The target is urease subunit gamma from Blochmanniella floridana.

Target sequence: MKLLPREIDKLLLFTAALLAERRKKRGLKLNYPEAIALISFVVLEGARDGKNVAELMEIGRNVLSKDDVIPGVSEMISNVQIEATFLDGTKLVTIHDPII

Starting minibinder: DKQIEKALKIIGKFTKAVFRILKALGASKAELKDFRKKTIKVYAKYVDNPPFIKKVDKAMSENIDEVMAQ

Predicted starting complex, target first:
């Protein structure tokens, strides 16, 4: 199997998300790219766990609260769009206003 | 082949920067090794290429040793 450029970008995303997860566990507030990475990662993991789009949209909105991020970050993120692979095909998952 | 080499270089540079950040935040060598193991586990789920994953794992291990020596 060849590595496609999109696969490399996903691997970088996963590393950023794991760092963000560790920072969140330590009580540090996340910046904009950290928040995006963590939400995206949780949605992608859920898709691999067999969850459907509706479940992932709910899960994506429960990943981070306003208290988990630097002031202003929640307002910067109106949506997060993730292309995820499901048993019945690849679909775009859009998480609207994911940080409340 | 050329794509694999490019990918290893990009990932290696990025993960070294991440290890430096983690060390600056107080992570021990054991914690860096734990982060590497978790990262490799995630990578293996999304990329079905065991020789590549093994090369990434080796690069991360070398990065940890380098970062801890500084």
């Amino acid at each position: 199997m060849k590595l496609l450029p999109r696969e490399i970008d996903k691997l970088l995303l996963f590393t950023a998300a794991l760092l963000a997860e560790r920072r969140k566990k330590r009580g540090l507030k996340l910046n904009y790219p950290e928040a995006i990475a963590l939400i995206s990662f949780v949605v992608l993991e859920g898709a691999r766990d067999g969850k459907n789009v509706a479940e992932l949209m709910e899960i994506g909105r429960n990943v981070l609260s306003k208290d988990d991020v630097i002031p202003g970050v929640s307002e910067m993120i109106s949506n997060v769009q993730i292309e995820a692979t499901f048993l019945d095909g690849t679909k775009l998952v859009t998480i609207h206003d994911p940080i409340i | 082949d050329k794509q694999i080499e490019k990918a290893l270089k990009i990932i290696g540079k990025f993960t070294k920067a991440v290890f430096r950040i983690l060390k600056a935040l107080g992570a021990s060598k054991a914690e860096l090794k734990d982060f590497r193991k978790k990262t490799i586990k995630v990578y293996a789920k999304y990329v079905d290429n065991p020789p590549f994953i093994k090369k990434v794992d080796k690069a991360m291990s070398e990065n940890i040793d380098e970062v801890m020596a500084q």

All the structures here, and the binding outcomes drawn from them, are computed rather than measured.

## Candidate 1: Y46W

Under Y46W, predicted binding to the target is slightly worse. On binder helix 2, both rings lie against target F14 and R48 and hydrogen-bond to target E45. Tryptophan trades tyrosine's hydrogen bond to the target L44 backbone for packing against that residue, which may be a poor exchange in this setting. The starting sequence remains the working design.

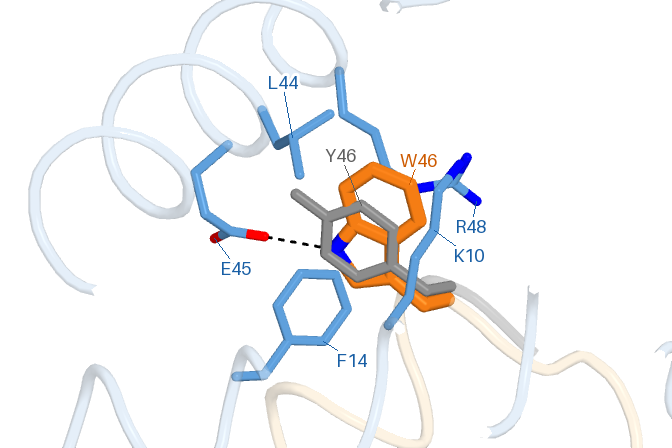
Y46W, with the old side chain in gray, the new one in orange, and target K10, F14, L44, E45 and R48 in blue. Only one of the repeated predictions is pictured each time, with dashes for its possible hydrogen bonds; the text goes by what most predictions agree on, which may be fewer bonds.

## Candidate 2: K33E and A59M

Against the working design, the K33E and A59M variant wins narrowly on predicted affinity. Neither position, on helices 2 and 3 respectively, holds a steady contact with the target. Binder F14 now reaches target A16, but the contacts don't show how either edit helps. Both are carried forward.

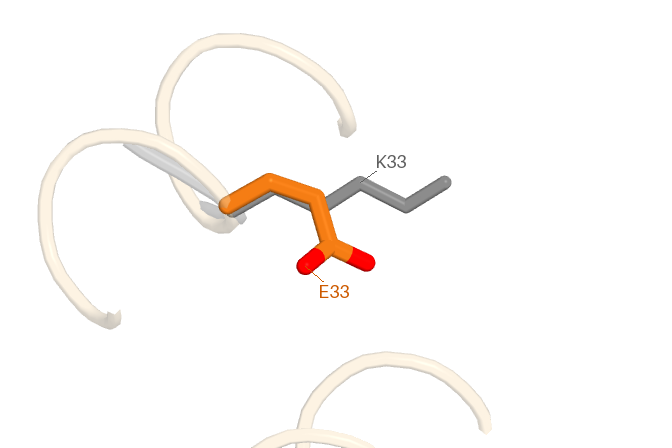
K33E, with no target residue near enough to draw.

## Candidate 3: L22D and V42M

With L22D and V42M built in, the binder is expected to be a far looser partner. On helix 2, methionine keeps valine's contacts with target F14 and F41. On helix 1, aspartate forms a salt bridge with target R22 but gives up leucine's packing against target L19, which binder I21 also loses. Disturbing that hydrophobic cluster is a plausible cause, though the larger methionine could contribute. Both edits are dropped.

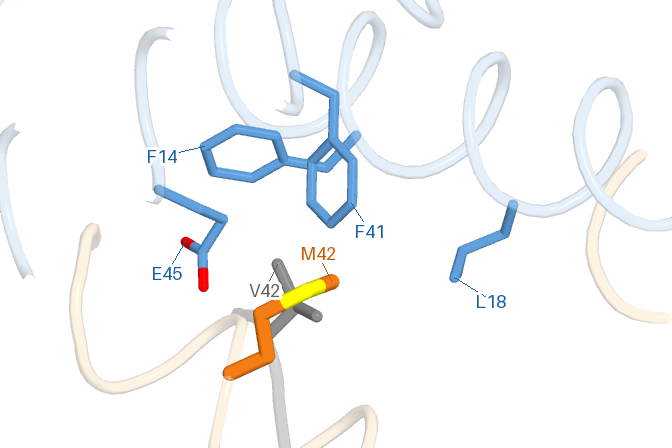
V42M among target F14, L18, F41 and E45.

## Candidate 4: I21M and Y43S

Under I21M and Y43S, modelled binding is essentially unaffected. Methionine on helix 1 still covers target L19. Serine on helix 2 still touches target L11, but loses tyrosine's contact with target F14 and its hydrogen bonds to target T15 and the L11 backbone. Binder I11 gains contacts with target I8 and L11, perhaps compensating. The working design stays as it is.

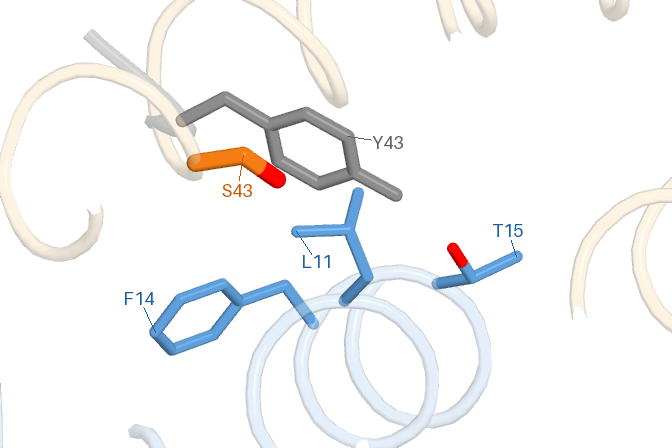
Y43S beside target L11, F14 and T15.

## Candidate 5: K45L

The K45L variant loses to the working design on predicted affinity. This helix 2 lysine forms a salt bridge with target E45. Leucine keeps the backbone hydrogen bond to target R48 and adds packing there, but offers the glutamate no polar partner, which probably explains the loss. Lysine stays.

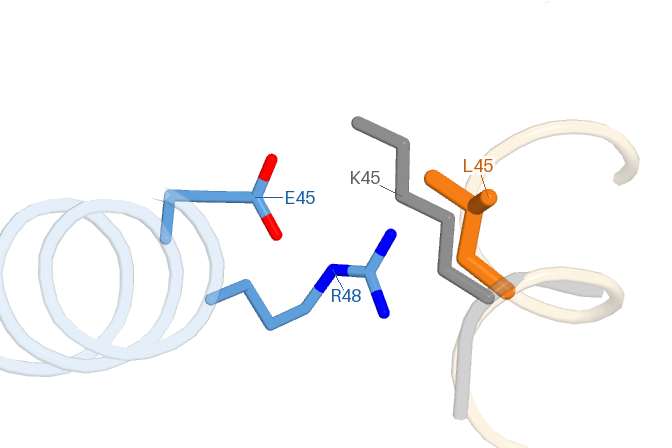
K45L next to target E45 and R48.

## Candidate 6: I21M

If I21M is introduced alone, the target is predicted to find the binder a largely unchanged partner. Isoleucine rests against target L19, whereas the more flexible methionine only grazes it here. The exact hydrophobic shape at this position seems to matter little, and the edit is not kept.

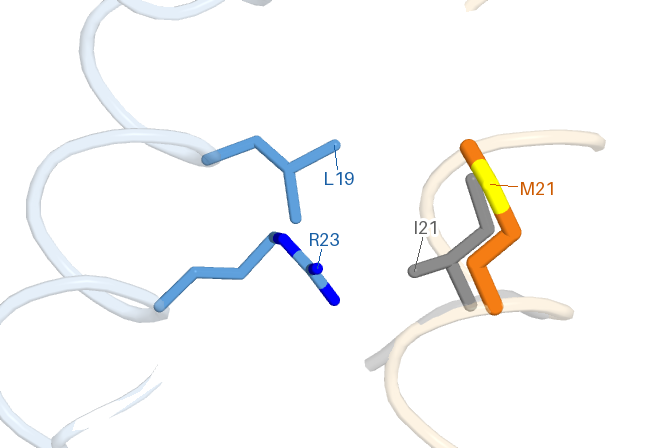
I21M near target L19 and R23.

## Candidate 7: F14L

Under F14L, computed binding is about the same. Binder F14, on helix 1, spans target L12, T15 and A16, and leucine still covers the first two. A smaller aliphatic side chain can apparently do most of the ring's job. The working design retains phenylalanine.

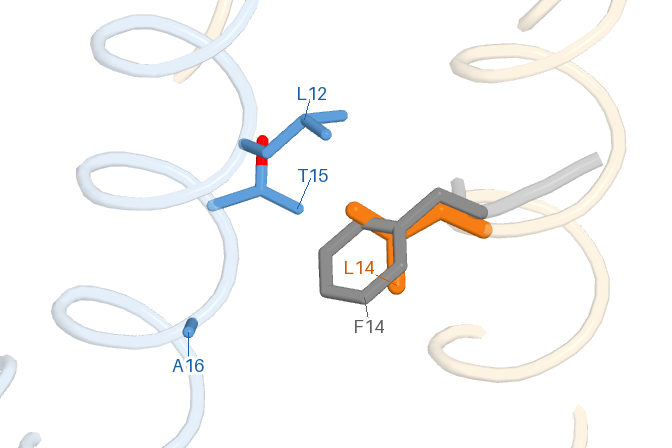
F14L facing target L12, T15 and A16.

## Candidate 8: Y46W again

Against a working design that now carries K33E and A59M, the Y46W variant wins slightly on predicted affinity. As before, the indole replaces the hydrogen bond to the target L44 backbone with packing, while still engaging target F14, E45 and R48.

This time, neighbouring binder K45 also settles against target E45 and R48 and gains a salt bridge to target D49. That may tip the balance, although two small effects in opposite directions suggest the rings are closely matched. Y46W is carried forward.

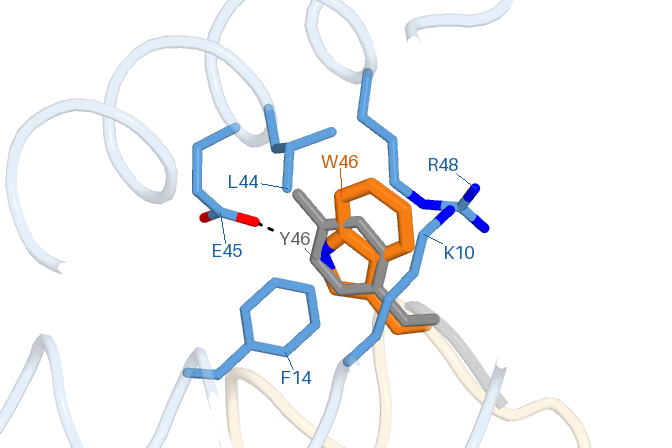
Y46W surrounded by target K10, F14, L44, E45 and R48.

## Candidate 9: F14H and E31Y

Engineering in F14H and E31Y is predicted to make the binder a much looser partner. Histidine keeps contact with target L12 and T15 and hydrogen-bonds to the L12 backbone, but no longer reaches target A16. On helix 2, tyrosine swaps glutamate's salt bridge with target R26 for packing and a hydrogen bond with target R22. Burying a polar ring and removing an acid beside arginines could each be costly, and their effects can't be separated here. Neither edit is kept.

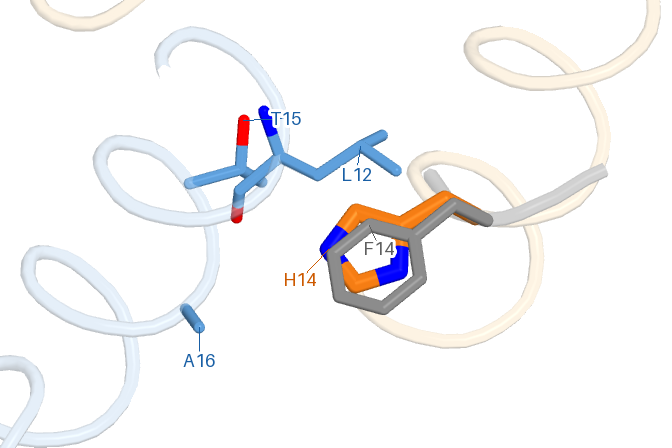
F14H beside target L12, T15 and A16.

## Candidate 10: L25D and K38D

Under L25D and K38D, predicted binding is better. At the end of helix 1, leucine touches target L28 and makes a backbone hydrogen bond to target R26, while aspartate instead pairs with target R23. On helix 2, lysine lies against target L18 and pairs with target E21, but sits close to the like charge of target K25. Its replacement forms a salt bridge with target R22.

Both edits bring negative charge to a basic stretch of the target, a likely reason for the gain, though neither can be credited alone. Both join the working design.

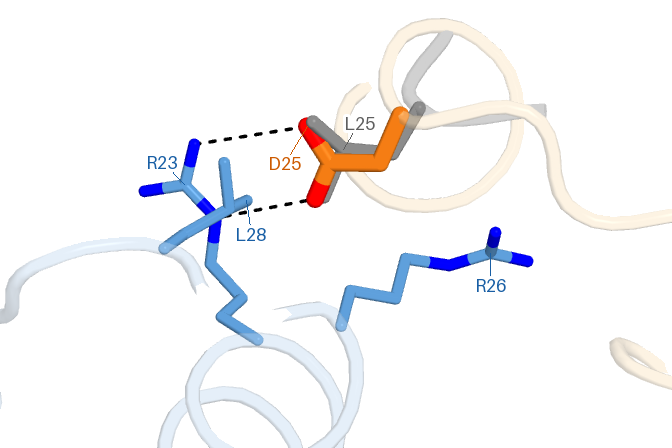
L25D with target R23, R26 and L28.

## Candidate 11: K45Y

Against the working design, the K45Y variant ties on predicted affinity. The salt bridges to target E45 and D49 disappear, but tyrosine lies along target E45 and R48 and hydrogen-bonds to D49. Unlike leucine, it still offers these acids a polar group, which may be why it is tolerated. Lysine is retained.

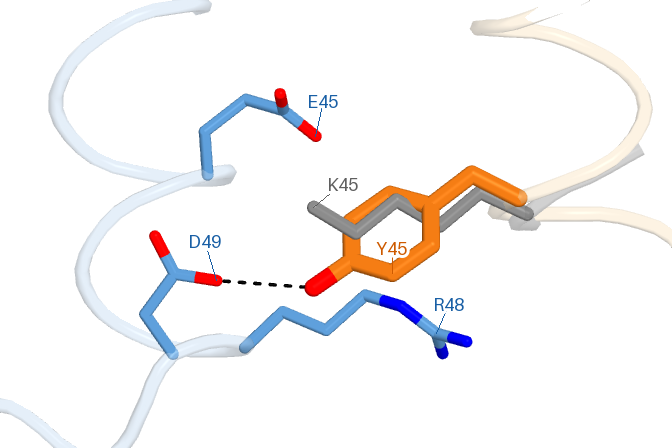
K45Y alongside target E45, R48 and D49.

## Candidate 12: K2Y

If K2Y goes into this binder, the target is expected to find it a slightly tighter partner. Neither side chain, at the start of helix 1, makes lasting contact with the target, so the contacts leave the gain unexplained. The edit is carried forward.

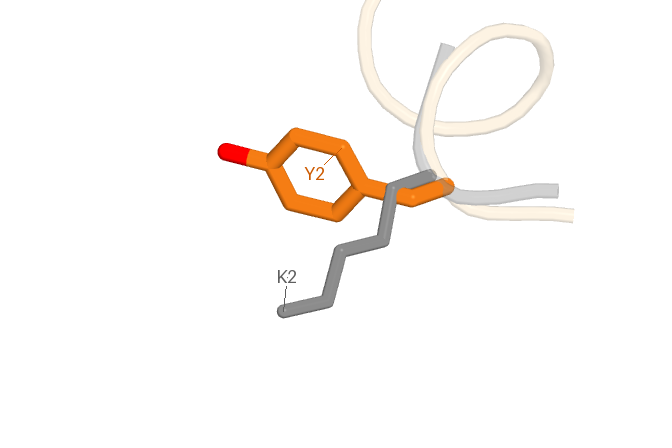
K2Y, with no target residue within drawing range.

## Candidate 13: T39M and Y43V

Under T39M and Y43V, modelled binding hardly moves. Valine stays against target L11 but cannot make tyrosine's hydrogen bonds. One turn earlier on helix 2, threonine only brushes target T15 and L18, whereas methionine packs against both and target F14. The added packing may offset the lost bonds. Neither edit is adopted.

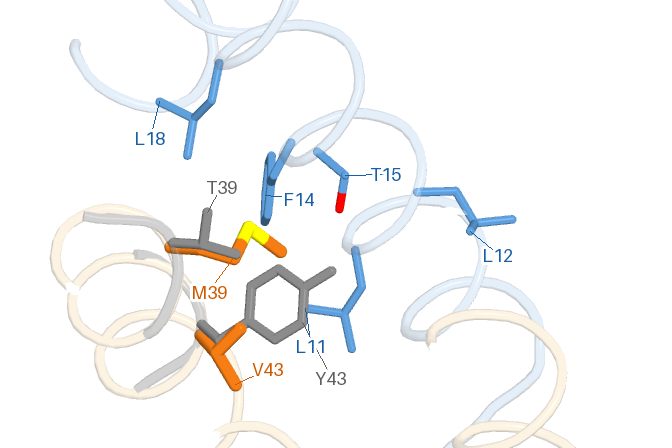
T39M and Y43V opposite target L11, L12, F14, T15 and L18.

## Candidate 14: Y43K

Compared with the working design, the Y43K variant loses on computed affinity. Lysine still touches target L11 and hydrogen-bonds to target T15, but lacks the bond to the L11 backbone. Serine and valine also lack it in candidates that tie, so the likelier problem is a charge in hydrophobic surroundings. Binder K45 also loses its salt bridge to target D49. Tyrosine stays.

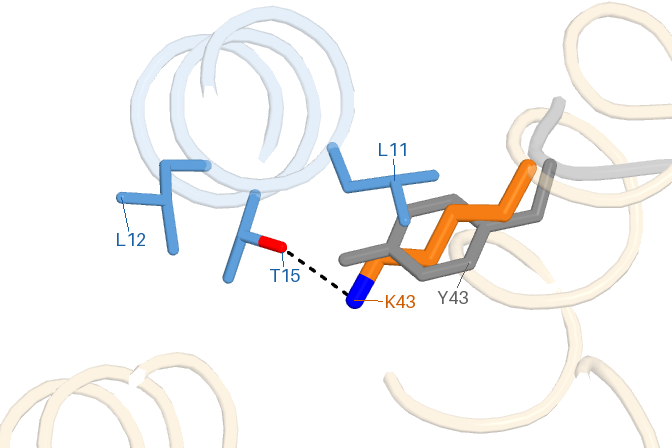
Y43K near target L11, L12 and T15.

## Candidate 15: S61A

With S61A, the binder is predicted to be much the same partner. This helix 3 position has no stable target contact as either residue, and new contacts between the two chains' N-terminal ends bring no clear benefit. The edit is left out.

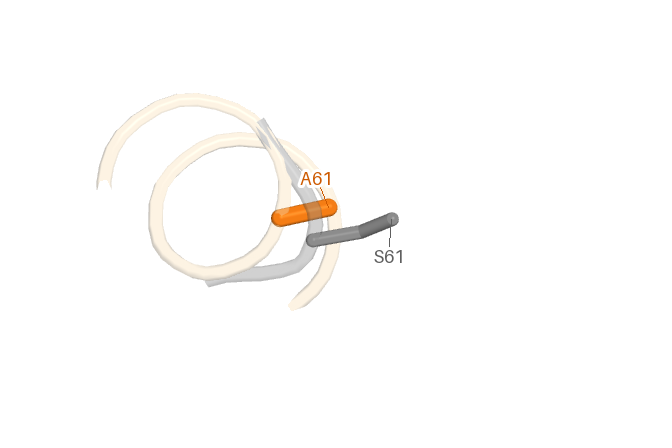
S61A, with no target residue close enough to show.

## Candidate 16: Y43V and W46I

Under Y43V and W46I, predicted binding is far worse. Valine again gives up tyrosine's hydrogen bonds. Isoleucine keeps contact with target F14 but lies toward target E7, K10 and L11, losing tryptophan's hold on target L44, E45 and R48. Since Y43V is tolerated alongside T39M, suspicion falls on W46I or on losing both rings together, but W46I is never tested alone. Both edits are discarded.

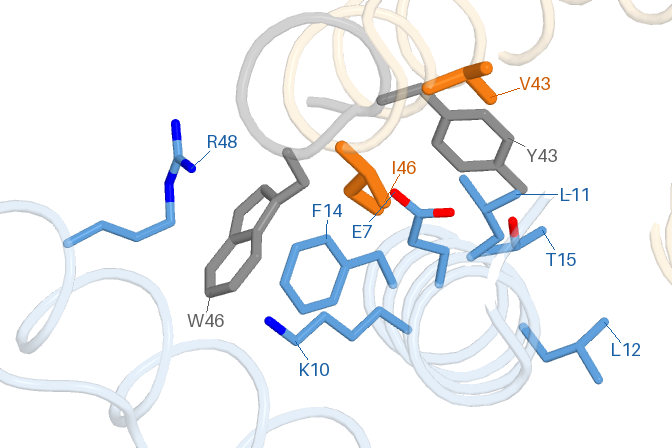
W46I and Y43V with target E7, K10, L11, L12, F14, T15 and R48.

## Candidate 17: G26R

The G26R variant draws level with the working design on predicted affinity. Glycine, in the loop after helix 1, only skims target R26, and the new arginine finds no steady partner. Target R26 switches its salt bridge from binder E31 to binder D25, possibly an even trade. Glycine remains.

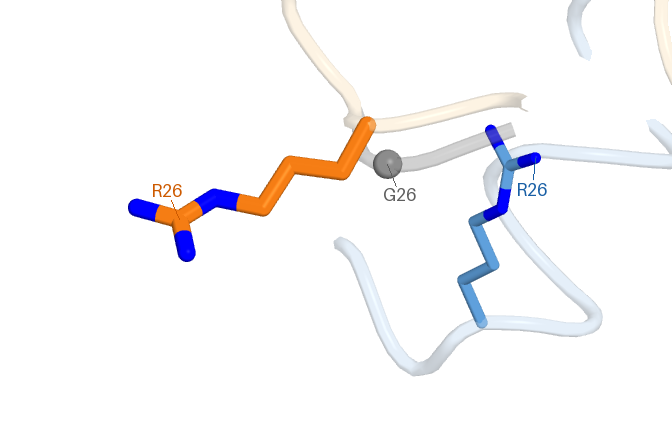
Binder edit G26R near the target's own R26.

## Candidate 18: A27D and V47S

If the loop edits A27D and V47S are made, the target should, by prediction, find an unchanged partner. Aspartate gains a salt bridge with target R26, while binder E31 and D34 lose theirs to target R26 and R22. Serine gives up valine's packing against target L3 and L11. Either that packing is dispensable or the changes cancel, and neither edit is kept.

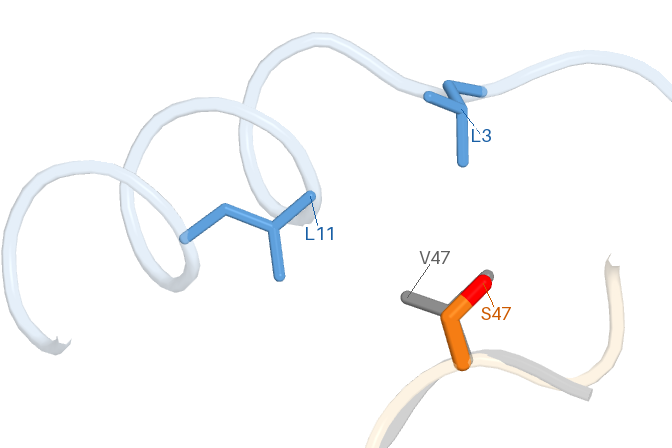
V47S beside target L3 and L11.

## Candidate 19: I4D and D38Q

Under I4D and D38Q, computed binding is worse. Early in helix 1, isoleucine sits against target L3, whereas aspartate makes only glancing contact with target M1, K2 and L3. Glutamine touches target L18 but reduces the salt bridge with target R22 to a hydrogen bond. Lost packing, lost charge pairing or both could be responsible. The edits are dropped.

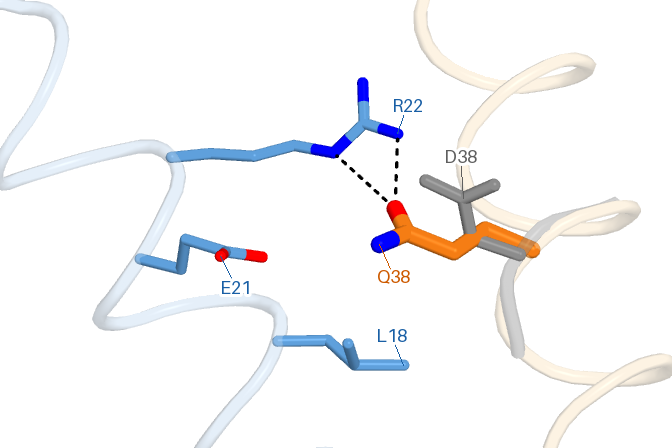
D38Q with target L18, E21 and R22.

## The final design and what the predictions favor

The best design is candidate 12, which carries K2Y, L25D, K33E, K38D, Y46W and A59M. It is predicted to bind far better than the starting sequence, and its interface is modelled with confidence.

Final sequence: DYQIEKALKIIGKFTKAVFRILKADGASKAELEDFRKDTIKVYAKWVDNPPFIKKVDKMMSENIDEVMAQ

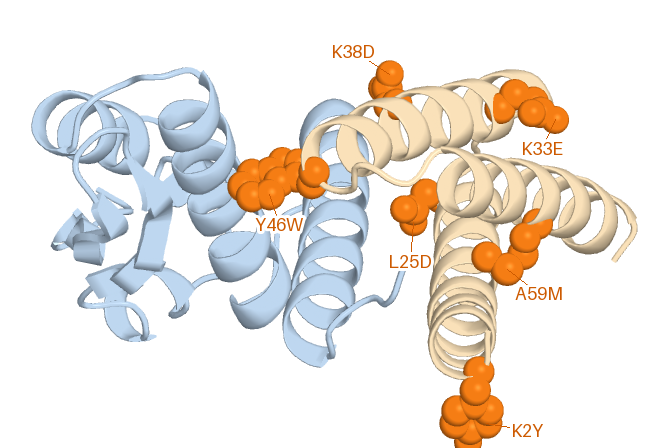
The whole final complex, with the target in pale blue, the binder in pale orange and side chains that differ from the start as orange spheres.

The predictions favor a hydrophobic centre, with binder F14, V18, I21, L22 and F35 covering the target helix from L12 to L19. Leucine at binder position 14 and methionine at 21 are tolerated. Nearer the target's N terminus, binder I4, V47 and F52 cover target L3.

Beside that centre, they favor acids facing target R22, R23 and R26, supplied by binder D25, E31, D34 and D38. Placement seems to matter, since candidates with aspartate at binder position 22 or 27 gain a salt bridge without improving.

At the end of helix 2, they favor a large, hydrogen-bonding aromatic at binder position 46, against target F14, L44, E45 and R48. Binder position 45 does best with a side chain that can engage target E45 or D49, such as lysine or tyrosine, while position 43 accepts smaller neutral residues in some combinations.

The predictions argue against lysine at binder position 43, leucine at 45, and removing the rings at 43 and 46 together. Less certainly, because these edits come in pairs, they also disfavor polar or charged replacements for binder I4, F14 and L22.